The binder covers a largely hydrophobic surface of the universal stress protein UspA-like protein from Methanosarcinaceae. The target's last strand runs through this patch, with a helix and the N-terminus on one side and a helix ending in basic residues on the other.

Target sequence: MTVNVRSILIATDGSENVKNAVNWGIGLAKANDAKITALYVVPPAGVAVAMRGEMWAKALESHLKEEGEKATAYVVEMGKKEGVEVECVIIDSKAPADGIMDFATENDIDLIVMGTLGLTGLTHILLGSVAENVVRHAKKPVLVIP

Starting minibinder, 63 residues: GLSRPTVTYYDENELRLKYELGDDTIEVLIFRDEDGEKYVSLIASPSAAIEDVLEVMAEYINQ

Here is the predicted structure of the unmutated complex.
């Protein structure tokens, strides 16, 4: 049996920790002639608005959007080196896991690739809260690369 | 070909398997959702061979 993977979502937060997952997802896309959507979910800025006012919220929003642009541009650059098509998407969501899952469903993603925190060599895997939520609820294959 | 995996966890709705490939691992997580449908996720060492991960995916996804 051959897995039909033509549309891969790479969920990235732009951190060093996610770069393994990015490179892995691109390699997989190359092997399967799949396209990649690089997704960055902008975290909510509501606390900053409540605490600091509109000017601080706008500065934070601009910073977070710029971080999303950098994170997804990294995936484009890695994809370009391997001849893999990458589309960049930046969305807002109150909960990052819900944003990832909703996007994947709405866009017919075949496979979600993401990193994790807290992976151990024990008898079970300790996933970060976003990765754990996605793995358990996405109703799609998820590949986690620590 | 891959070696046989070890069962690392199971309950009514979840099965976890581990393939050991030298210093690398591929873990398979099989979940049953509230409607009884099964979904498969993998956790793979960054240095694992793509071919091994694809072989595991083919074994469990679409099952």
């Amino acid at each position: 049996m051959t897995v039909n993977v033509r549309s891969i979502l790479i969920a990235t937060d732009g951190s060093e920790n996610v770069k393994n997952a990015v490179n892995w997802g691109i390699g997989l896309a190359k092997a399967n002639d799949a396209k990649i959507t690089a997704l960055y979910v902008v975290p909510p800025a509501g606390v900053a608005v409540a605490m600091r006012g509109e000017m601080w919220a706008k500065a934070l929003e601009s910073h977070l959007k710029e971080e999303g642009e950098k994170a997804t541009a990294y995936v484009v650059e890695m994809g370009k080196k391997e001849g893999v098509e990458v589309e960049c998407v930046i969305i807002d969501s109150k909960a990052p896991a819900d944003g990832i899952m909703d996007f994947a469903t709405e866009n017919d993603i075949d496979l979600i690739v993401m990193g994790t925190l807290g992976l151990t060599g024990l008898t079970h895997i300790l996933l970060g809260s976003v990765a754990e939520n996605v793995v358990r609820h996405a109703k799609k294959p998820v590949l986690v690369i620590p | 070909g891959l070696s046989r995996p070890t069962v690392t966890y199971y309950d009514e709705n979840e099965l976890r398997l581990k393939y050991e490939l030298g210093d690398d691992t591929i873990e398979v997580l099989i979940f049953r959702d509230e409607d009884g449908e099964k979904y498969v996720s993998l956790i793979a060492s960054p240095s694992a061979a793509i071919e091994d991960v694809l072989e595991v995916m083919a074994e469990y996804i679409n099952q």

The binder's fourth strand pairs with target V142 and V144, its helix lies against target W24 and L28, and its sheet reaches target V135, R136 and K139. Every structure and binding outcome here comes from computation, with no experimental measurement behind it. Each variant is built on, and compared with, the current lead, meaning the best design so far.

## Y39E, S41F and I50F

Together, Y39E, S41F and I50F are predicted to be severely damaging. Beforehand, binder Y39 rests on target K139, S41 hydrogen-bonds to the backbone of target V142, and I50 meets target W24 and G27. The variant cannot be placed reliably on the target, so there are no new contacts to show which swap is responsible.

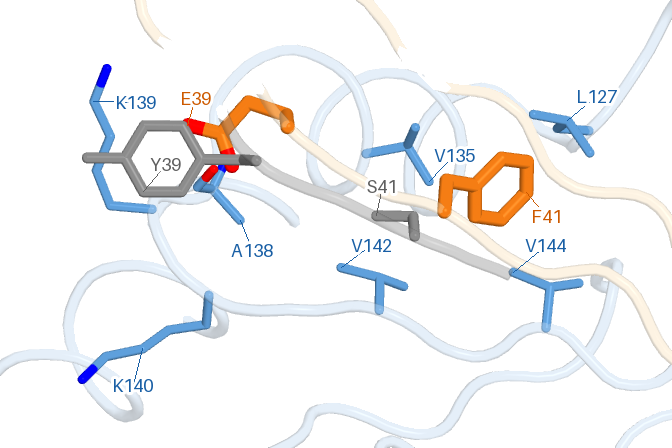
Binder swaps S41F and Y39E, with old side chains in gray, new ones in orange, and target residues including V135, K139 and V142 in blue. Each close-up shows one of several predicted models, with close polar atoms joined by dashes; the description keeps to bonds found in a majority of the models.

## L29W

L29W is expected to help, and this variant becomes the current lead. On the binder's third strand, leucine only grazes target V135, whereas tryptophan lies against both V135 and L127. The larger ring probably covers hydrophobic surface that leucine cannot reach. Nearby, binder Y39 gains contact with target R136, while binder D33 loses its salt bridge to target K139.

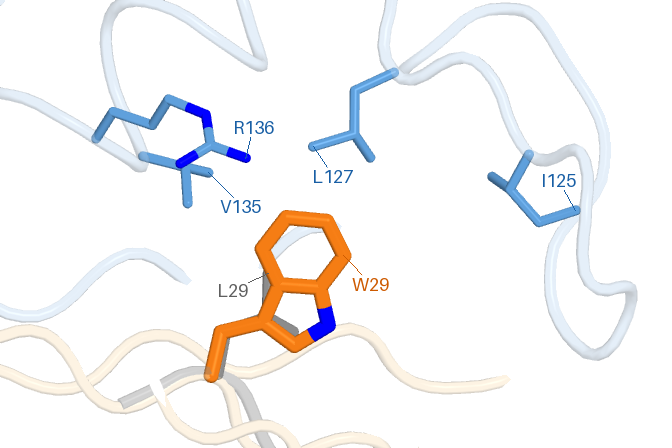
Binder L29W beside target I125, L127, V135 and R136.

## Y10Q

With Y10Q, the design is expected to be a much stronger binder, so the swap is carried forward. Neither residue at this first-strand position touches the target consistently, and the contacts do not explain the gain.

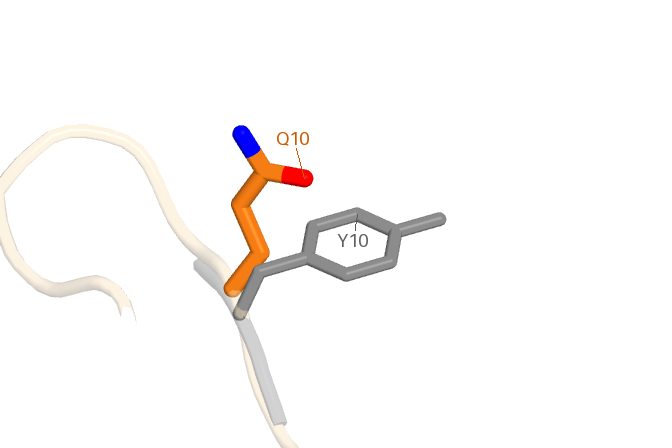
Binder Y10Q, with no target residue close enough to draw.

## L42K, I43A and L54E

Combining L42K, I43A and L54E makes the design far less likely to bind, by the model. In the current lead, binder L42 pairs with the target strand, I43 contacts target L127, V144 and P146, and L54 meets target L28. No dependable binding arrangement emerges for the variant. Adding charges and shrinking a side chain plausibly spoils this hydrophobic region, though the effects cannot be separated.

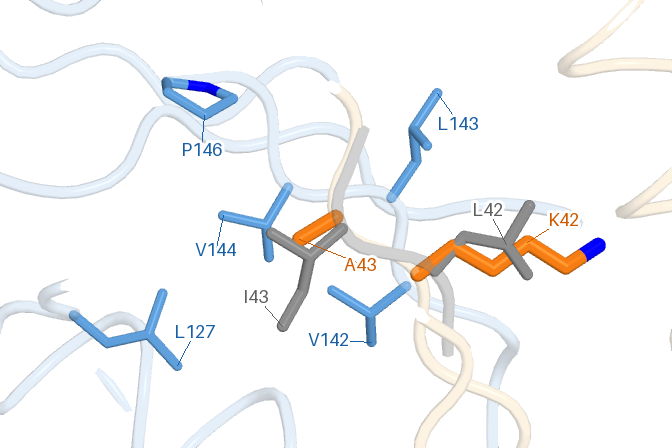
Binder L42K and I43A near target L127, V142, L143, V144 and P146.

## Y39Q, A44F and L54V

The predicted effect of Y39Q, A44F and L54V is strongly negative. Binder Q39 keeps target K139 but gives up tyrosine's contacts with R136, and binder V54 touches target M1 instead of L28. Binder F44 retains its strand pairing and adds contacts with target W24, L143 and I145. Extra contact at one position evidently does not guarantee a better interface overall.

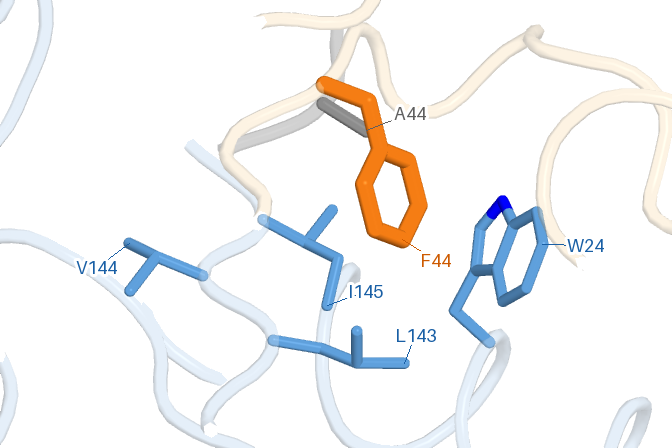
Binder A44F among target W24, L143, V144 and I145.

## E37K, Y39W and L42I

E37K, Y39W and L42I, all on the fourth strand, are predicted to be advantageous, and they join the current lead. Binder K37 leans on target K139, where glutamate had no lasting contact. Binder W39 still covers target R136 and K139, but its hydrogen bond goes to the backbone of V135 rather than R136. Binder I42 keeps the strand pairing and adds target L143, while binder V40 now pairs with target V142. Any of the swaps may contribute.

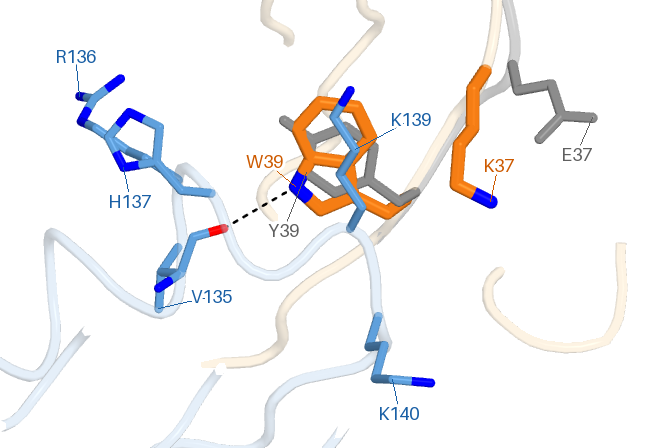
Binder Y39W and E37K near target V135, R136 and K139.

## T25Y

T25Y is predicted to be tolerated, without benefit, and is not kept. Tyrosine reaches from the third strand to target I125, where threonine made no stable contact, and binder A48 picks up target W24. These additions seem to count for little.

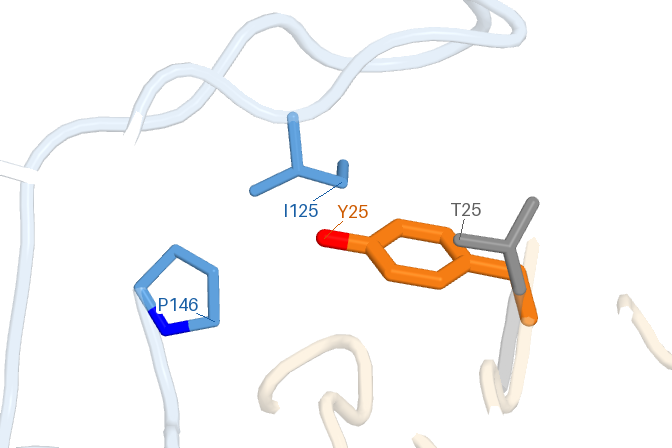
Binder T25Y with target I125 and P146.

## A58H

The predicted effect of A58H is neutral, so alanine stays. Both side chains at this position on the binder's helix touch target M1, suggesting that the target's N-terminus accommodates extra bulk without rewarding it.

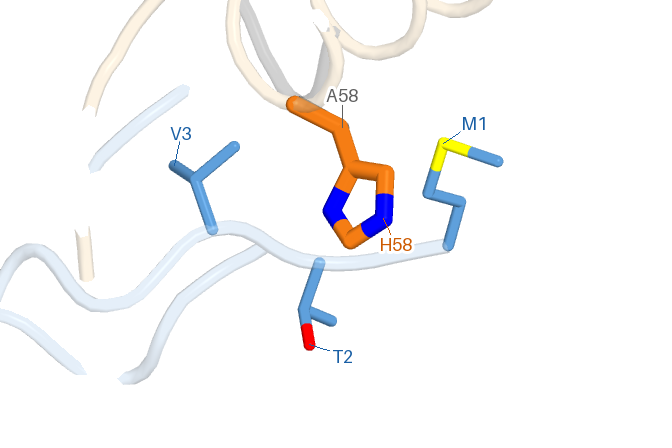
Binder A58H beside target M1, T2 and V3.

## K37E, W39H and P46T

K37E, W39H and P46T are expected to hurt considerably. Binder E37 lets go of target K139, and the smaller H39 loses target V135 and R136. In the binder loop, T46 gains a hydrogen bond to the backbone of target P146 but lacks proline's packing against target I145 and P146. Lost packing is a plausible cause, though no single swap can be blamed.

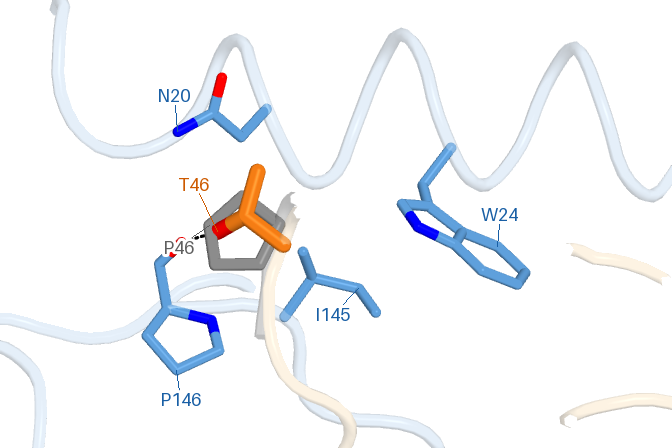
Binder P46T among target N20, W24, I145 and P146.

## W39Y

The W39Y variant is expected to be a weaker binder. Tyrosine retains target K139 but loses the packing on R136 and the hydrogen bond to the V135 backbone. Binder D33 and K37 also stop packing against target K139. This lone swap supports a contribution from tryptophan itself, probably because its broad ring spans both basic side chains while donating a hydrogen bond.

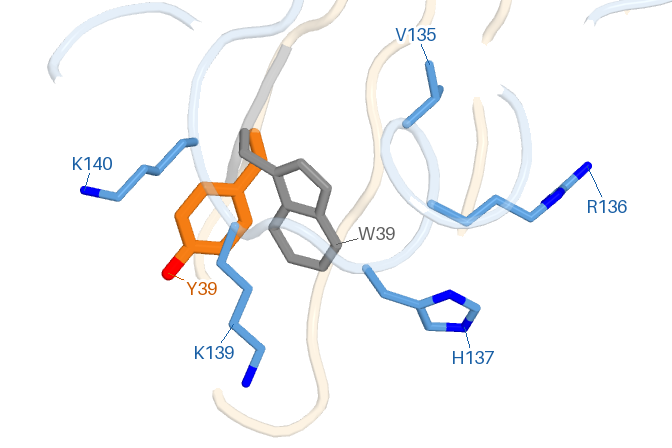
Binder W39Y near target V135, R136 and K139.

## E14D

E14D leaves the design less likely to bind, by the model. Either acid on the second strand forms a salt bridge with target R136, but binder K37 loses target K139 and binder M57 loses target L28. The shorter aspartate may force the binder to shift to preserve the bridge.

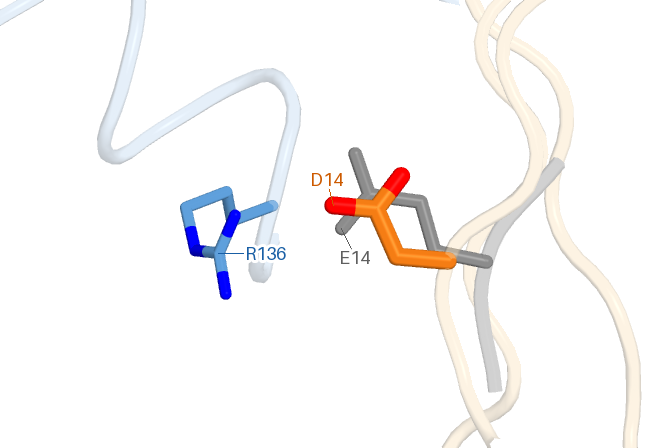
Binder E14D next to target R136.

## I50F

Alone, I50F is expected neither to help nor to hurt, and isoleucine remains. Both residues sit against target W24, G27 and L28, and new contacts farther along the binder's helix bring no clear gain. This tolerance hints that Y39E or S41F drove the first variant's result, although the surrounding sequence now differs.

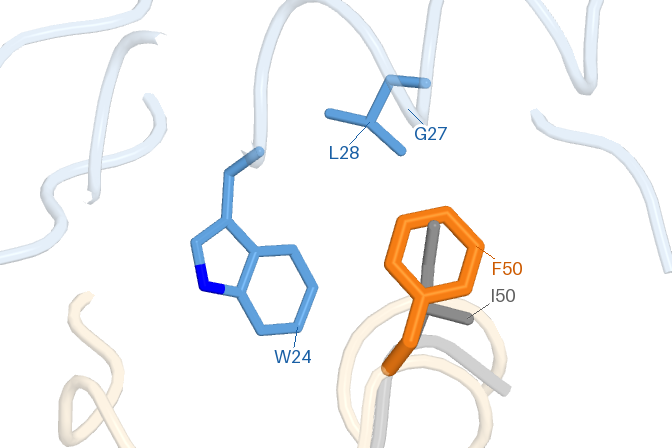
Binder I50F against target W24, G27 and L28.

## I61L

Predicted binding is essentially unchanged by I61L, which is not adopted. Near the end of the binder's helix, both isomers contact target P141, so the position of the branch appears unimportant.

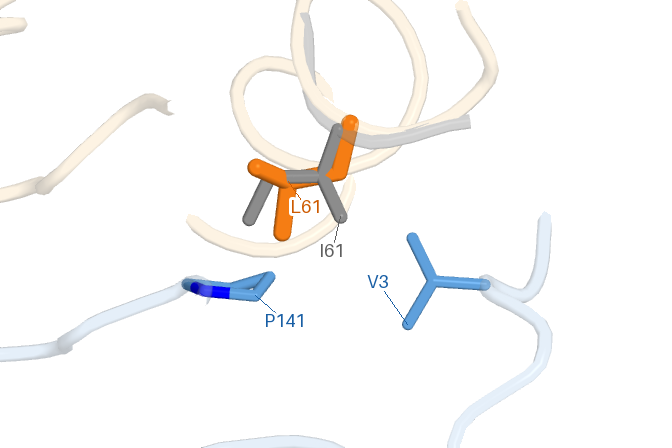
Binder I61L with target V3 and P141.

## L2S

L2S is predicted to be damaging. Neither leucine nor serine in the binder's N-terminal loop has a persistent target partner, so the interface offers no explanation.

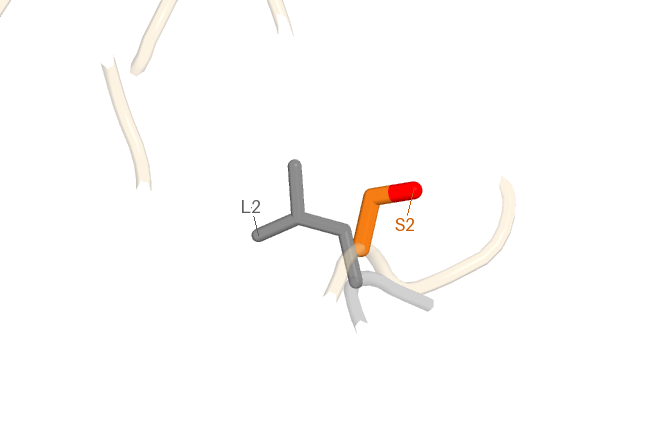
Binder L2S, with no target residue within drawing range.

## K37D

For K37D, the predicted effect is negative. Binder lysine lies along target K139, while aspartate hardly reaches it. Although opposite charges might look the better match, packing by lysine's long hydrocarbon stem may matter more here.

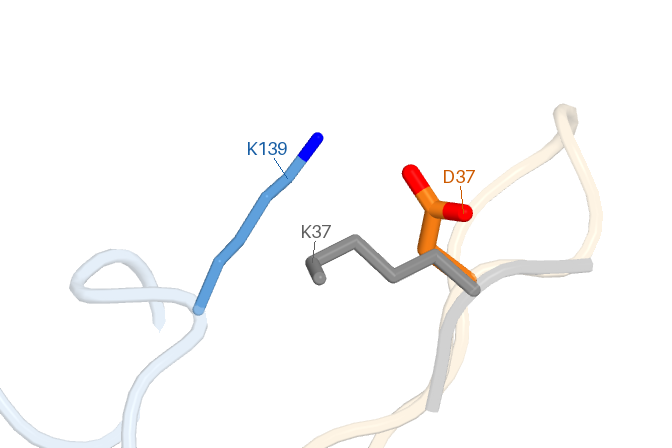
Binder K37D beside target K139.

## E55V

E55V is expected to hurt. Glutamate on the binder's helix rests against target M1, which valine only brushes. Shorter reach and valine's lower helix propensity are both possible reasons.

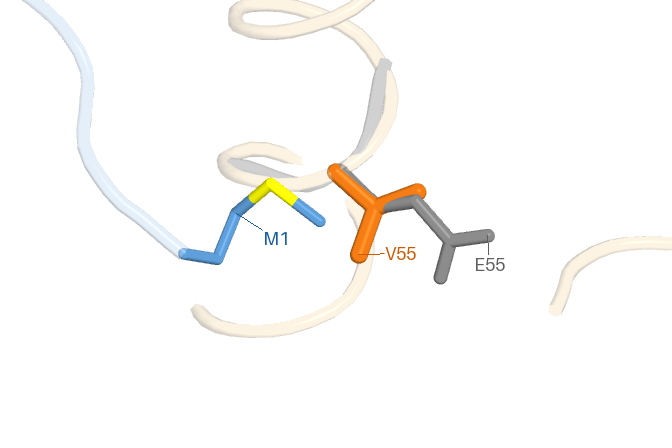
Binder E55V near target M1.

## What the target wants

The best design carries Y10Q, L29W, E37K, Y39W and L42I. It is expected to be a much stronger binder than the starting design, and its interface is modelled with confidence.

Final sequence: GLSRPTVTYQDENELRLKYELGDDTIEVWIFRDEDGKKWVSIIASPSAAIEDVLEVMAEYINQ

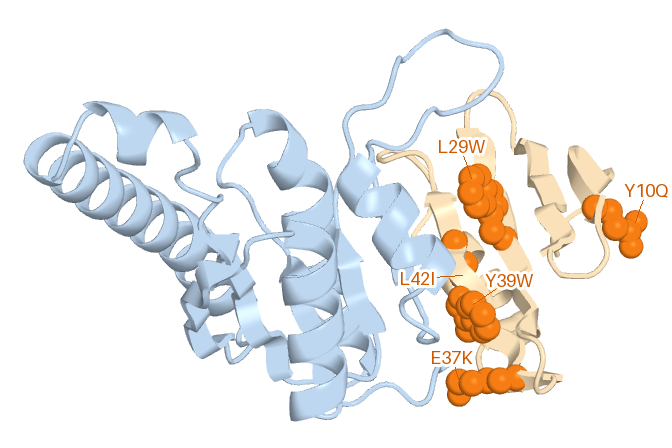
The whole final complex, with the target in pale blue, the binder in pale orange, and side chains changed from the start as orange spheres.

The predictions favor a binder strand whose positions 40, 42 and 44 pair with the backbone of target V142 and V144, supported by nonpolar side chains at binder 42, 43 and 46. Tryptophan is preferred at binder 29, over target L127 and V135, and at binder 39, across target R136 and K139. Around that basic pair, binder E14 and D33 supply salt bridges and K37 supplies packing. Glutamine is favored at binder 10 for reasons the contacts leave open.

On the binder's helix, hydrophobic residues at 50, 53, 54, 57 and 61 cover target W24, L28, V3 and P141, with some latitude at binder 50, 58 and 61. The predictions argue against aspartate at binder 14 or 37, tyrosine in place of W39, valine at 55 and serine at 2. Charges at binder 42 and 54, a smaller residue at 43 and small polar residues at 39 also look risky, although that evidence comes only from combined swaps.